Shaping a minibinder against a RelE/StbE family toxin

The surface our binder covers is rich in positive charge: arginines project from the target's strands, and the neighboring loops add lysines, more arginines and an exposed tyrosine. It belongs to a RelE/StbE family addiction module toxin from Treponema pedis. Every structure and outcome here is computed rather than measured.

The target sequence: MTVVLTNAAKKNLKALDKTAAKEIIKYLREIERLENPKIKGKSLKGNLSGLWRYRVMNYRILCRILEDKMIIYVIKIGHRKDVYSRIPVQV

The starting binder, a 94-residue miniprotein: SERKRLLNEVVERMKKVLRGELDDDDVRILIGAYRDEAREKGDYEGVRKLKIAAEAVDILMSGESGRFVRFIAENEPSFEEMMRELRELKRRHQ

Predicted starting complex, target first:
């Protein structure tokens, strides 16, 4: 699977503390190497149905996993206290 | 009021989290949805209060009980009654 960041997610990552950003990048590289990216993380429910969530320390990575394209599309990265509001509308 | 109902729901779900019956992120997702709803309605005081609720949850789940008490007292006394039960439940699980 290939991890692809939206422009919004790239901006989120650049705004984080450098140590946090490094850990998130390391985690995403590990996810790229998994045969099944869904063995980690959790699917979201309710108004966030269709999204997948990974945890890195106090941060969260919100993704859409496009299995037919073998792409993990990262749409938001943020601190757990803030990440679940103002999620970018897709397409 | 609608805001009081939403805050009560947050507290009830946090009780489940502290008993190990619910994931703390499920509460954070709920608060996020309420903040977006308040923002769409132009209820900016509600947005601010729900941001404070999200910060309180984060402090509580970080294990910083002393900071949790100070944060509530300093930032949102109107939550004091609802948060008292959470503080007591967290203390029992230390």
């Amino acid at each position: 699977m290939t991890v692809v960041l939206t422009n919004a997610a790239k901006k989120n990552l650049k705004a984080l503390d450098k140590t946090a950003a490094k850990e998130i990048i390391k985690y995403l590289r590990e996810i790229e190497r998994l045969e099944n990216p869904k063995i980690k993380g959790k699917s979201l429910k309710g108004n966030l149905s269709g999204l997948w969530r990974y945890r890195v320390m106090n941060y969260r990575i919100l993704c859409r996993i496009l299995e037919d394209k073998m792409i993990i599309y990262v749409i938001k990265i943020g601190h757990r206290k803030d990440v679940y509001s103002r999620i970018p509308v897709q397409v | 009021s609608e805001r009081k109902r939403l805050l009560n729901e947050v507290v009830e779900r946090m009780k489940k989290v502290l008993r190990g019956e619910l994931d703390d992120d499920d509460v954070r997702i709920l608060i996020g949805a309420y903040r977006d709803e308040a923002r769409e309605k132009g209820d900016y005081e509600g947005v601010r209060k729900l941001k404070i609720a999200a910060e309180a949850v984060d402090i509580l789940m970080s294990g910083e009980s002393g900071r949790f008490v100070r944060f509530i007292a300093e930032n949102e006394p109107s939550f004091e009654e609802m948060m008292r039960e959470l503080r007591e439940l967290k203390r029992r699980h230390q």

At the outset, the binder's loop residues D23 and D24 pair with target R55. Its second helix runs from the strand arginines past target Y84 to R86, while its third helix meets target R80. Substitutions are always in the binder, and each variant is compared with the incumbent, the best design so far.

Variant 1. With D58A, predicted target binding is greatly diminished. Binder D58, on the third helix, forms a salt bridge with target R80. Alanine has neither the charge nor the reach for that, and no reliable bound arrangement emerges, which suggests that the pairing helps hold the binder in place.

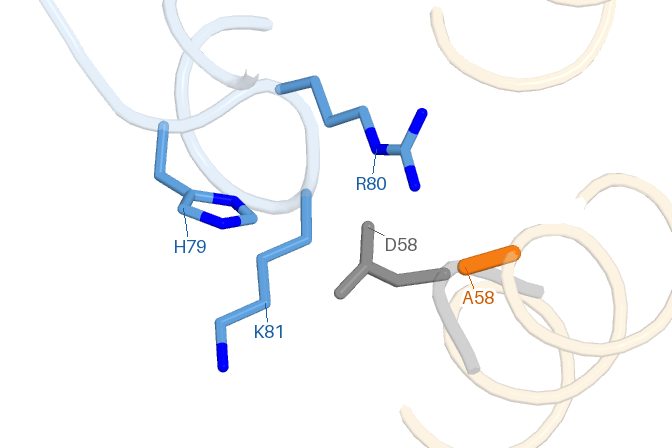
D58A beside target H79, R80 and K81, with the old side chain gray, the new one orange and target residues blue. These views use one predicted model apiece and draw its polar contacts as dashes; a bond that most other predictions lack is treated as absent in the text.

Variant 2. The way I see it, D58Y is a large loss for predicted binding. Tyrosine offers reach and a hydroxyl group, but gives up the charge that pairs with target R80. Again the complex cannot be modelled with confidence.

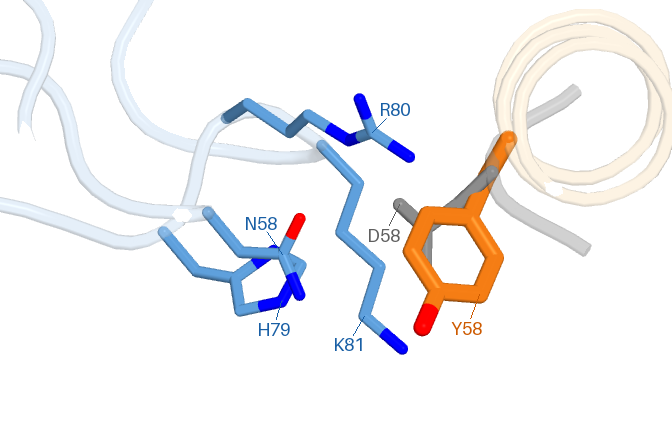
D58Y with target N58, H79, R80 and K81.

Variant 3. D36Y leaves us with a much weaker predicted binder. On the second helix, D36 rests against target S85 and hydrogen-bonds to the backbone of R86. The variant's placement is uncertain, but a bulky ring is plausibly a poor substitute for a short group that accepts a backbone hydrogen bond.

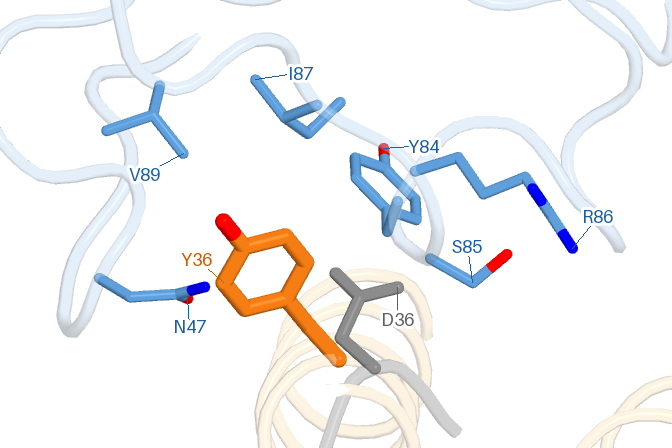
D36Y near target Y84, S85 and R86.

Variant 4. For D25Y, computed binding falls sharply. Binder D25, early in the second helix, forms salt bridges with target R53, R55 and R60, and both touches and hydrogen-bonds to Y84. The variant finds no convincing docking position, probably because this arginine cluster loses its counter-charge.

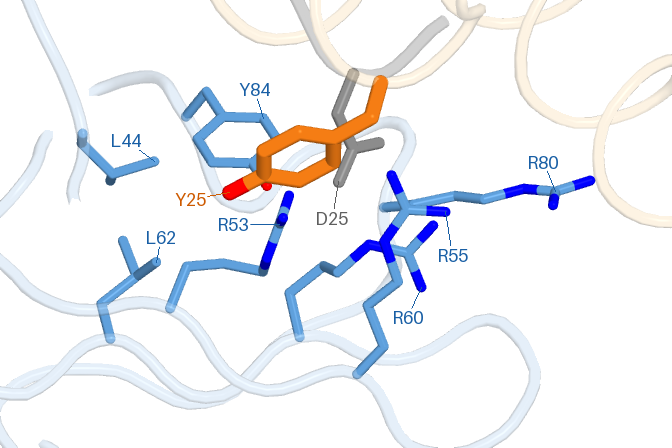
D25Y laid onto the earlier design's pose, among target R53, R55, R60 and Y84.

Variant 5. I read E55W as a loss for predicted binding. Binder E55, on the third helix, only grazes target K81, and tryptophan makes no lasting contact, although binder D26 gains a salt bridge with target K42. Removing an acid near a lysine may matter, but the contacts leave the cause open. The starting design remains the incumbent.

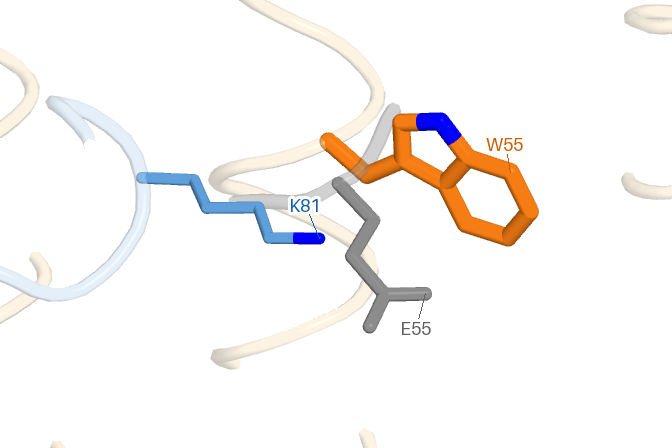
E55W next to target K81.

Variant 6. R28F makes for a much stronger predicted binder. On the second helix, R28 lies against target R80 and Y84, with its positive charge close to R60 and R80. Phenylalanine keeps that packing and extends it to K81. Binder A54 and E55 also settle against K81, and binder D58 against H79.

The likely explanation is that repulsion disappears, while a flat ring suits the tyrosine and the long hydrocarbon stems of arginine and lysine. R28F is carried forward as the new incumbent.

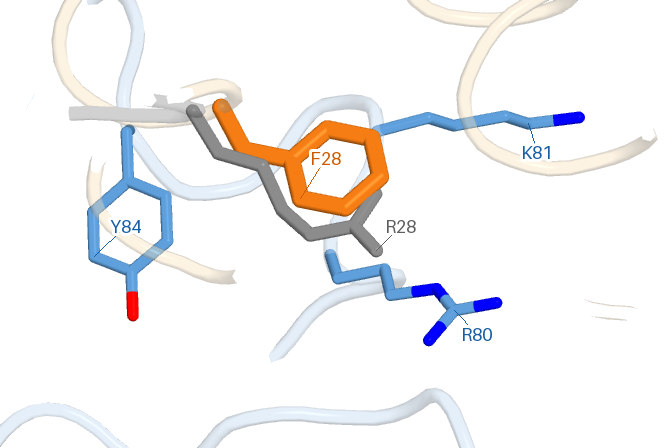
R28F against target R80, K81 and Y84.

Variant 7. With D58Y, now alongside F28, predicted binding is preserved. Binder D58 touches target H79 and holds R80 through a salt bridge and a backbone hydrogen bond. Tyrosine instead hydrogen-bonds to target N58 and lies against N58, H79, R80 and K81. Binder D24 and D25 pick up R80, while some contacts with target R55, R60 and S85 fade.

This substitution fares badly in variant 2, so F28 apparently steadies the interface enough to permit the trade. The incumbent keeps its aspartate.

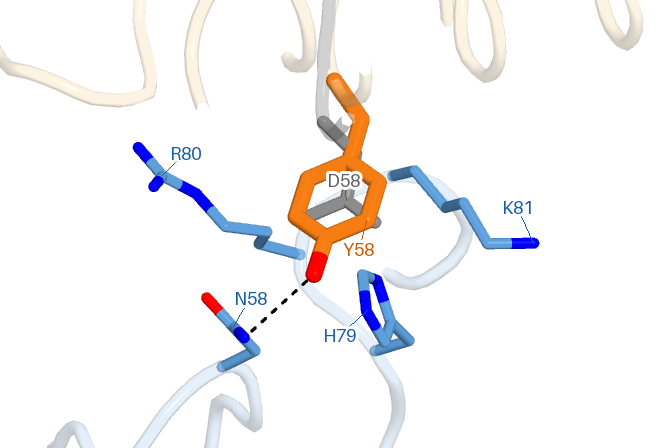
D58Y amid target N58, H79, R80 and K81.

Variant 8. To my eye, D25Y on this incumbent is a heavy loss for modelled binding. Tyrosine leans on target L44 and Y84, but the salt bridges to R53 and R60 and the hydrogen bond to Y84 are gone. Binder D24 takes up R60, which seemingly cannot compensate.

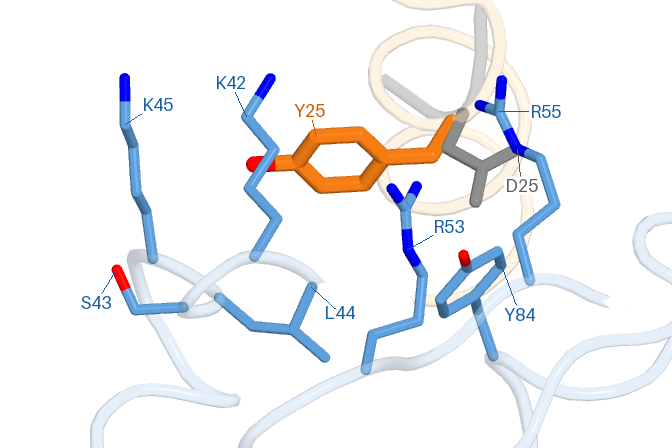
D25Y with target L44, R53, R55 and Y84.

Variant 9. D58H leaves an about equally good predicted binder. Histidine loses the salt bridge but still hydrogen-bonds to target R80, and it rests against target N58 and H79. With F28 present, polar contact plus packing appears able to stand in for charge. We keep the incumbent.

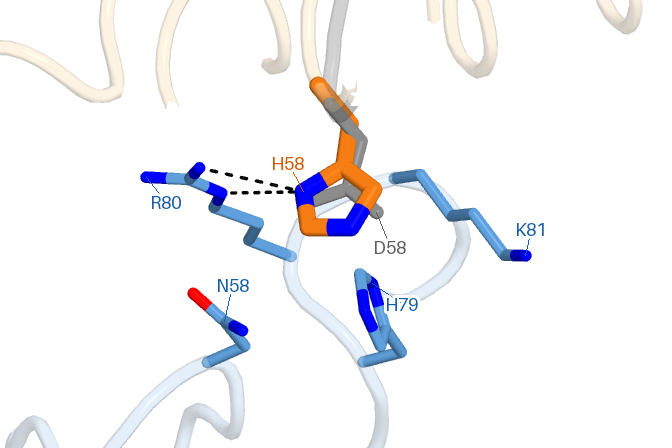
D58H beside target N58, H79 and R80.

Variant 10. For K51V, computed binding is essentially unchanged. At this third-helix position, neither lysine nor valine holds a lasting contact with the target. Binder R35 gains a hydrogen bond to the backbone of target K81, with no evident benefit, and the substitution is not retained.

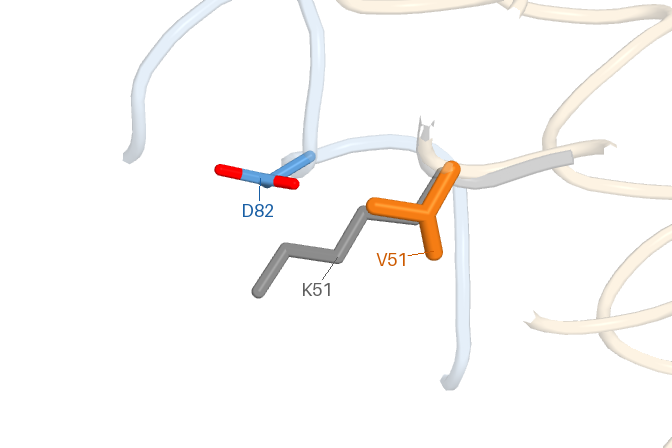
K51V in the vicinity of target D82.

Variant 11. I count D36L as a loss for predicted binding. Leucine still touches target S85, but cannot reproduce the aspartate's hydrogen bonds to S85 and the R86 backbone. Binder R39 also loses its hydrogen bond to S85. Despite new contacts from binder D24 and R35, this loop seems to need a polar partner.

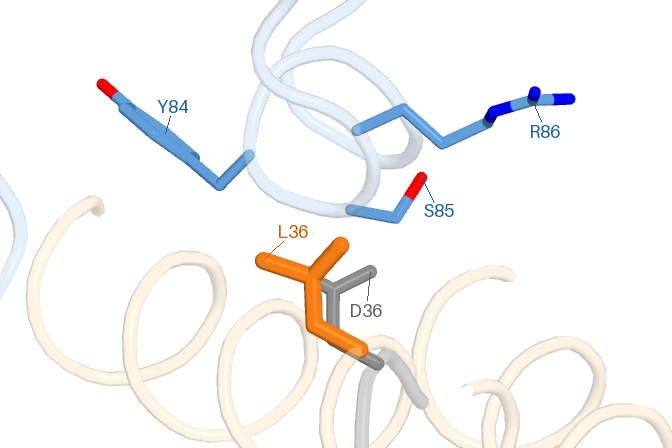
D36L facing target Y84, S85 and R86.

Variant 12. D25L yields a far weaker predicted binder. Like tyrosine, leucine sits against target L44 and Y84 and abandons the arginine salt bridges. Binder R35 also loses its pairing with target D82. Since a smaller hydrophobic residue suffers too, missing charge is a likelier explanation than ring size.

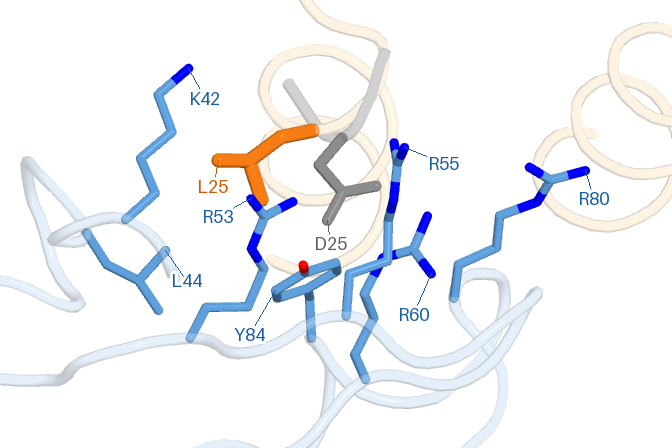
D25L among target L44, R53, R60 and Y84.

Variant 13. With A54Y, modelled binding drops steeply. On the third helix, alanine and tyrosine both touch target K81. But binder D58 shifts from H79 toward K81, and the salt bridge from binder R35 to target D82 breaks. I infer that the larger side chain disturbs a close fit.

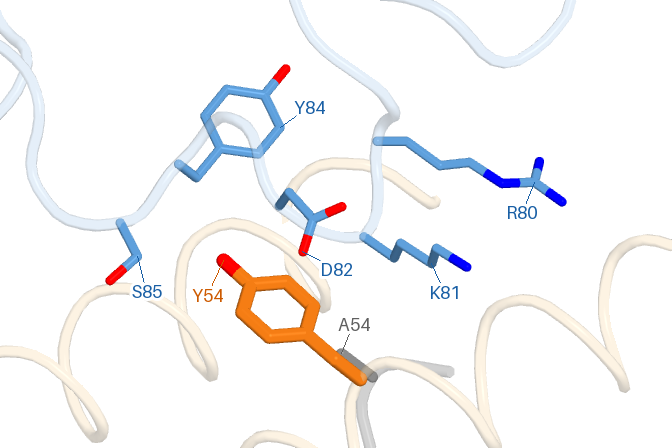
A54Y near target R80, K81 and D82.

Variant 14. As I see it, K51M is a non-event for predicted binding. Methionine, like lysine and valine, stays out of regular contact with the target. Binder R35 gains a hydrogen bond to the K81 backbone, while binder R39 loses one to S85. The incumbent stands.

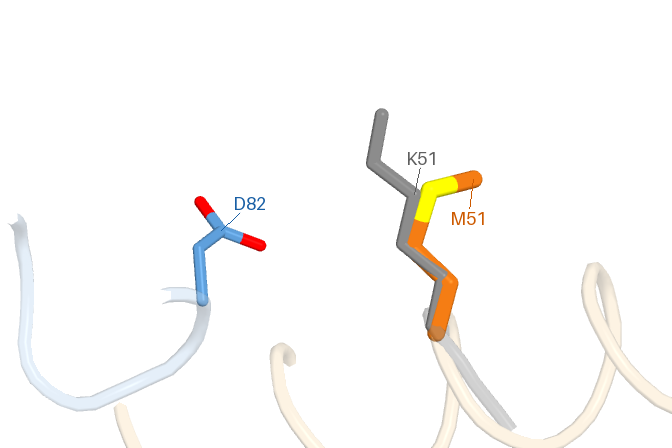
K51M in the vicinity of target D82.

Variant 15. A33E gives a stronger predicted binder. On the second helix, alanine merely brushes target Y84, and glutamate brushes N47 and Y84. These faint contacts do not explain the gain, though extra negative charge may suit so positive a surface. A33E joins R28F in the new incumbent.

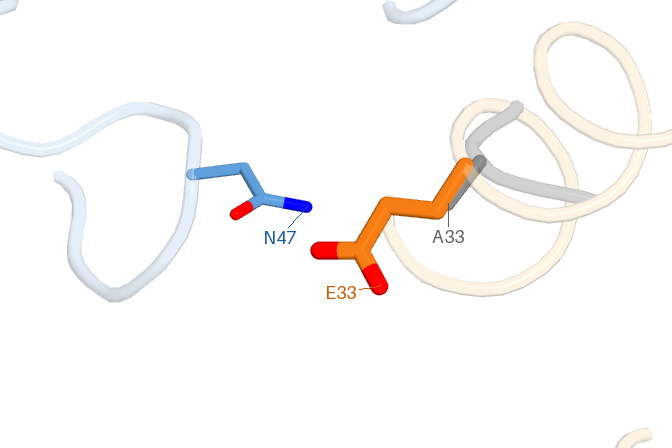
A33E next to target N47.

Variant 16. With D23P, predicted binding is diminished. In the incumbent, this loop aspartate forms salt bridges with target K42, R53 and R55. Proline keeps no steady contact, and binder D36 loses its hydrogen bond to target S85. Lost charge is the simplest reading, although proline may also reshape the loop.

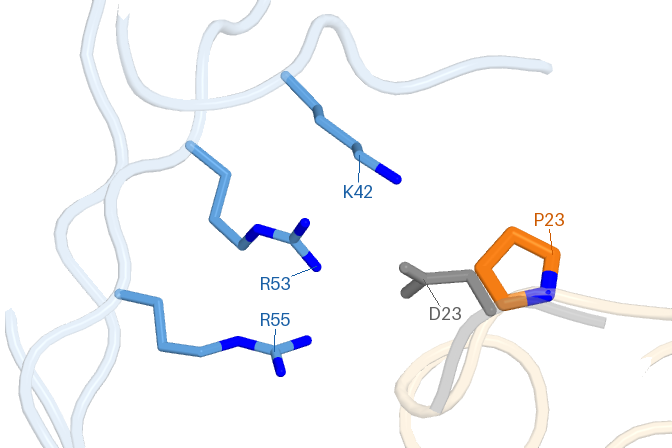
D23P near target K42, R53 and R55.

Variant 17. In my reading, D58A on this incumbent is a major loss for computed binding. Alanine only skims target H79, R80 and K81, without the aspartate's bonds to R80. Binder S62 also lets go of R80, and binder D25 of R55. Unlike tyrosine or histidine alongside F28, alanine apparently offers nothing in exchange for the charge.

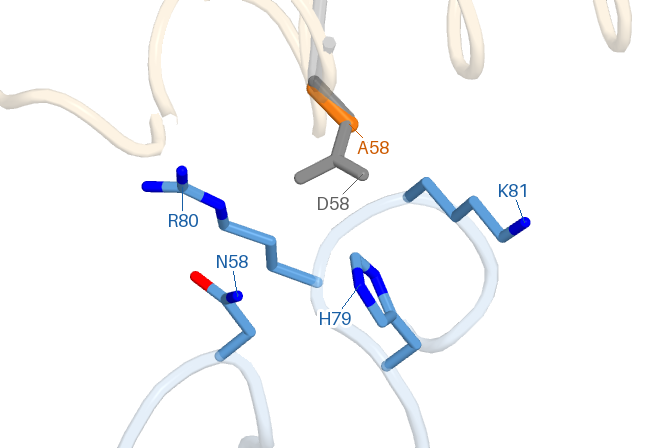
D58A with target N58, H79, R80 and K81.

Variant 18. D36H leaves a much poorer predicted binder. Histidine scarcely reaches target S85, and the hydrogen bonds to S85 and the R86 backbone disappear, although binder R35 and R39 make new contacts with S85. Polarity alone seems insufficient: taken with tyrosine and leucine, this points to aspartate's compact shape and charge.

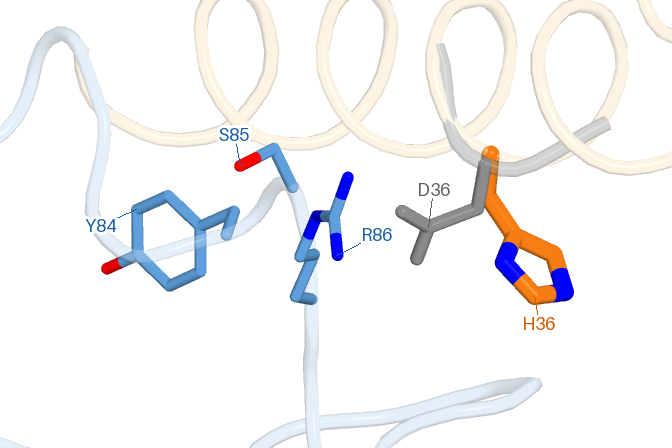
D36H facing target Y84, S85 and R86.

Variant 19. For I29F, predicted binding is sharply reduced. On the second helix, both side chains lie against target L48 and Y84. Binder D23 loses R53, while binder D24 gains salt bridges with R60 and R80. The local contacts do not explain the drop, but the ring may fit poorly enough to displace the neighboring loop.

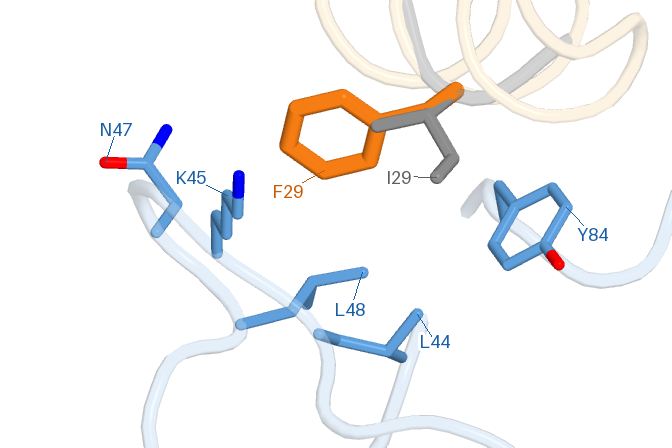
I29F against target L48 and Y84.

The best design overall is R28F+A33E, predicted to bind far better than the start, with a confidently modelled interface.

Its sequence: SERKRLLNEVVERMKKVLRGELDDDDVFILIGEYRDEAREKGDYEGVRKLKIAAEAVDILMSGESGRFVRFIAENEPSFEEMMRELRELKRRHQ

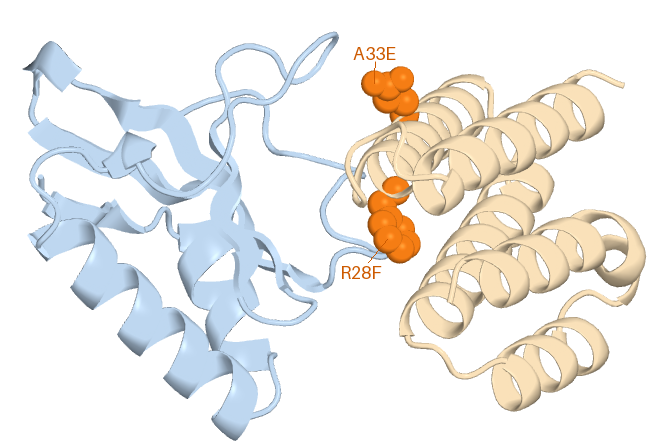
The final complex, with the target pale blue, the binder pale orange and the side chains changed by R28F+A33E as orange spheres.

So what does this target want? The predictions favor acids facing its basic cluster: binder D25 against target R53, R55 and R60, supported by D23 reaching K42, R53 and R55. They favor a compact aspartate at binder position 36 for target S85 and the R86 backbone. Binder position 58 needs a side chain that engages the region around target R80. Aspartate serves throughout, histidine and tyrosine match it alongside F28, and alanine does not suffice.

Around target Y84 and K81, the predictions favor carefully sized nonpolar groups on the binder: phenylalanine at 28, isoleucine at 29 and alanine at 54. At the rim, they prefer glutamate at 33 and 55, while position 51 is indifferent to the changes tried. They argue against placing positive charge beside target R60 and R80, trading the acids at binder 23, 25 or 36 for hydrophobic contact, and adding bulky rings at 29, 36, 54 or 55.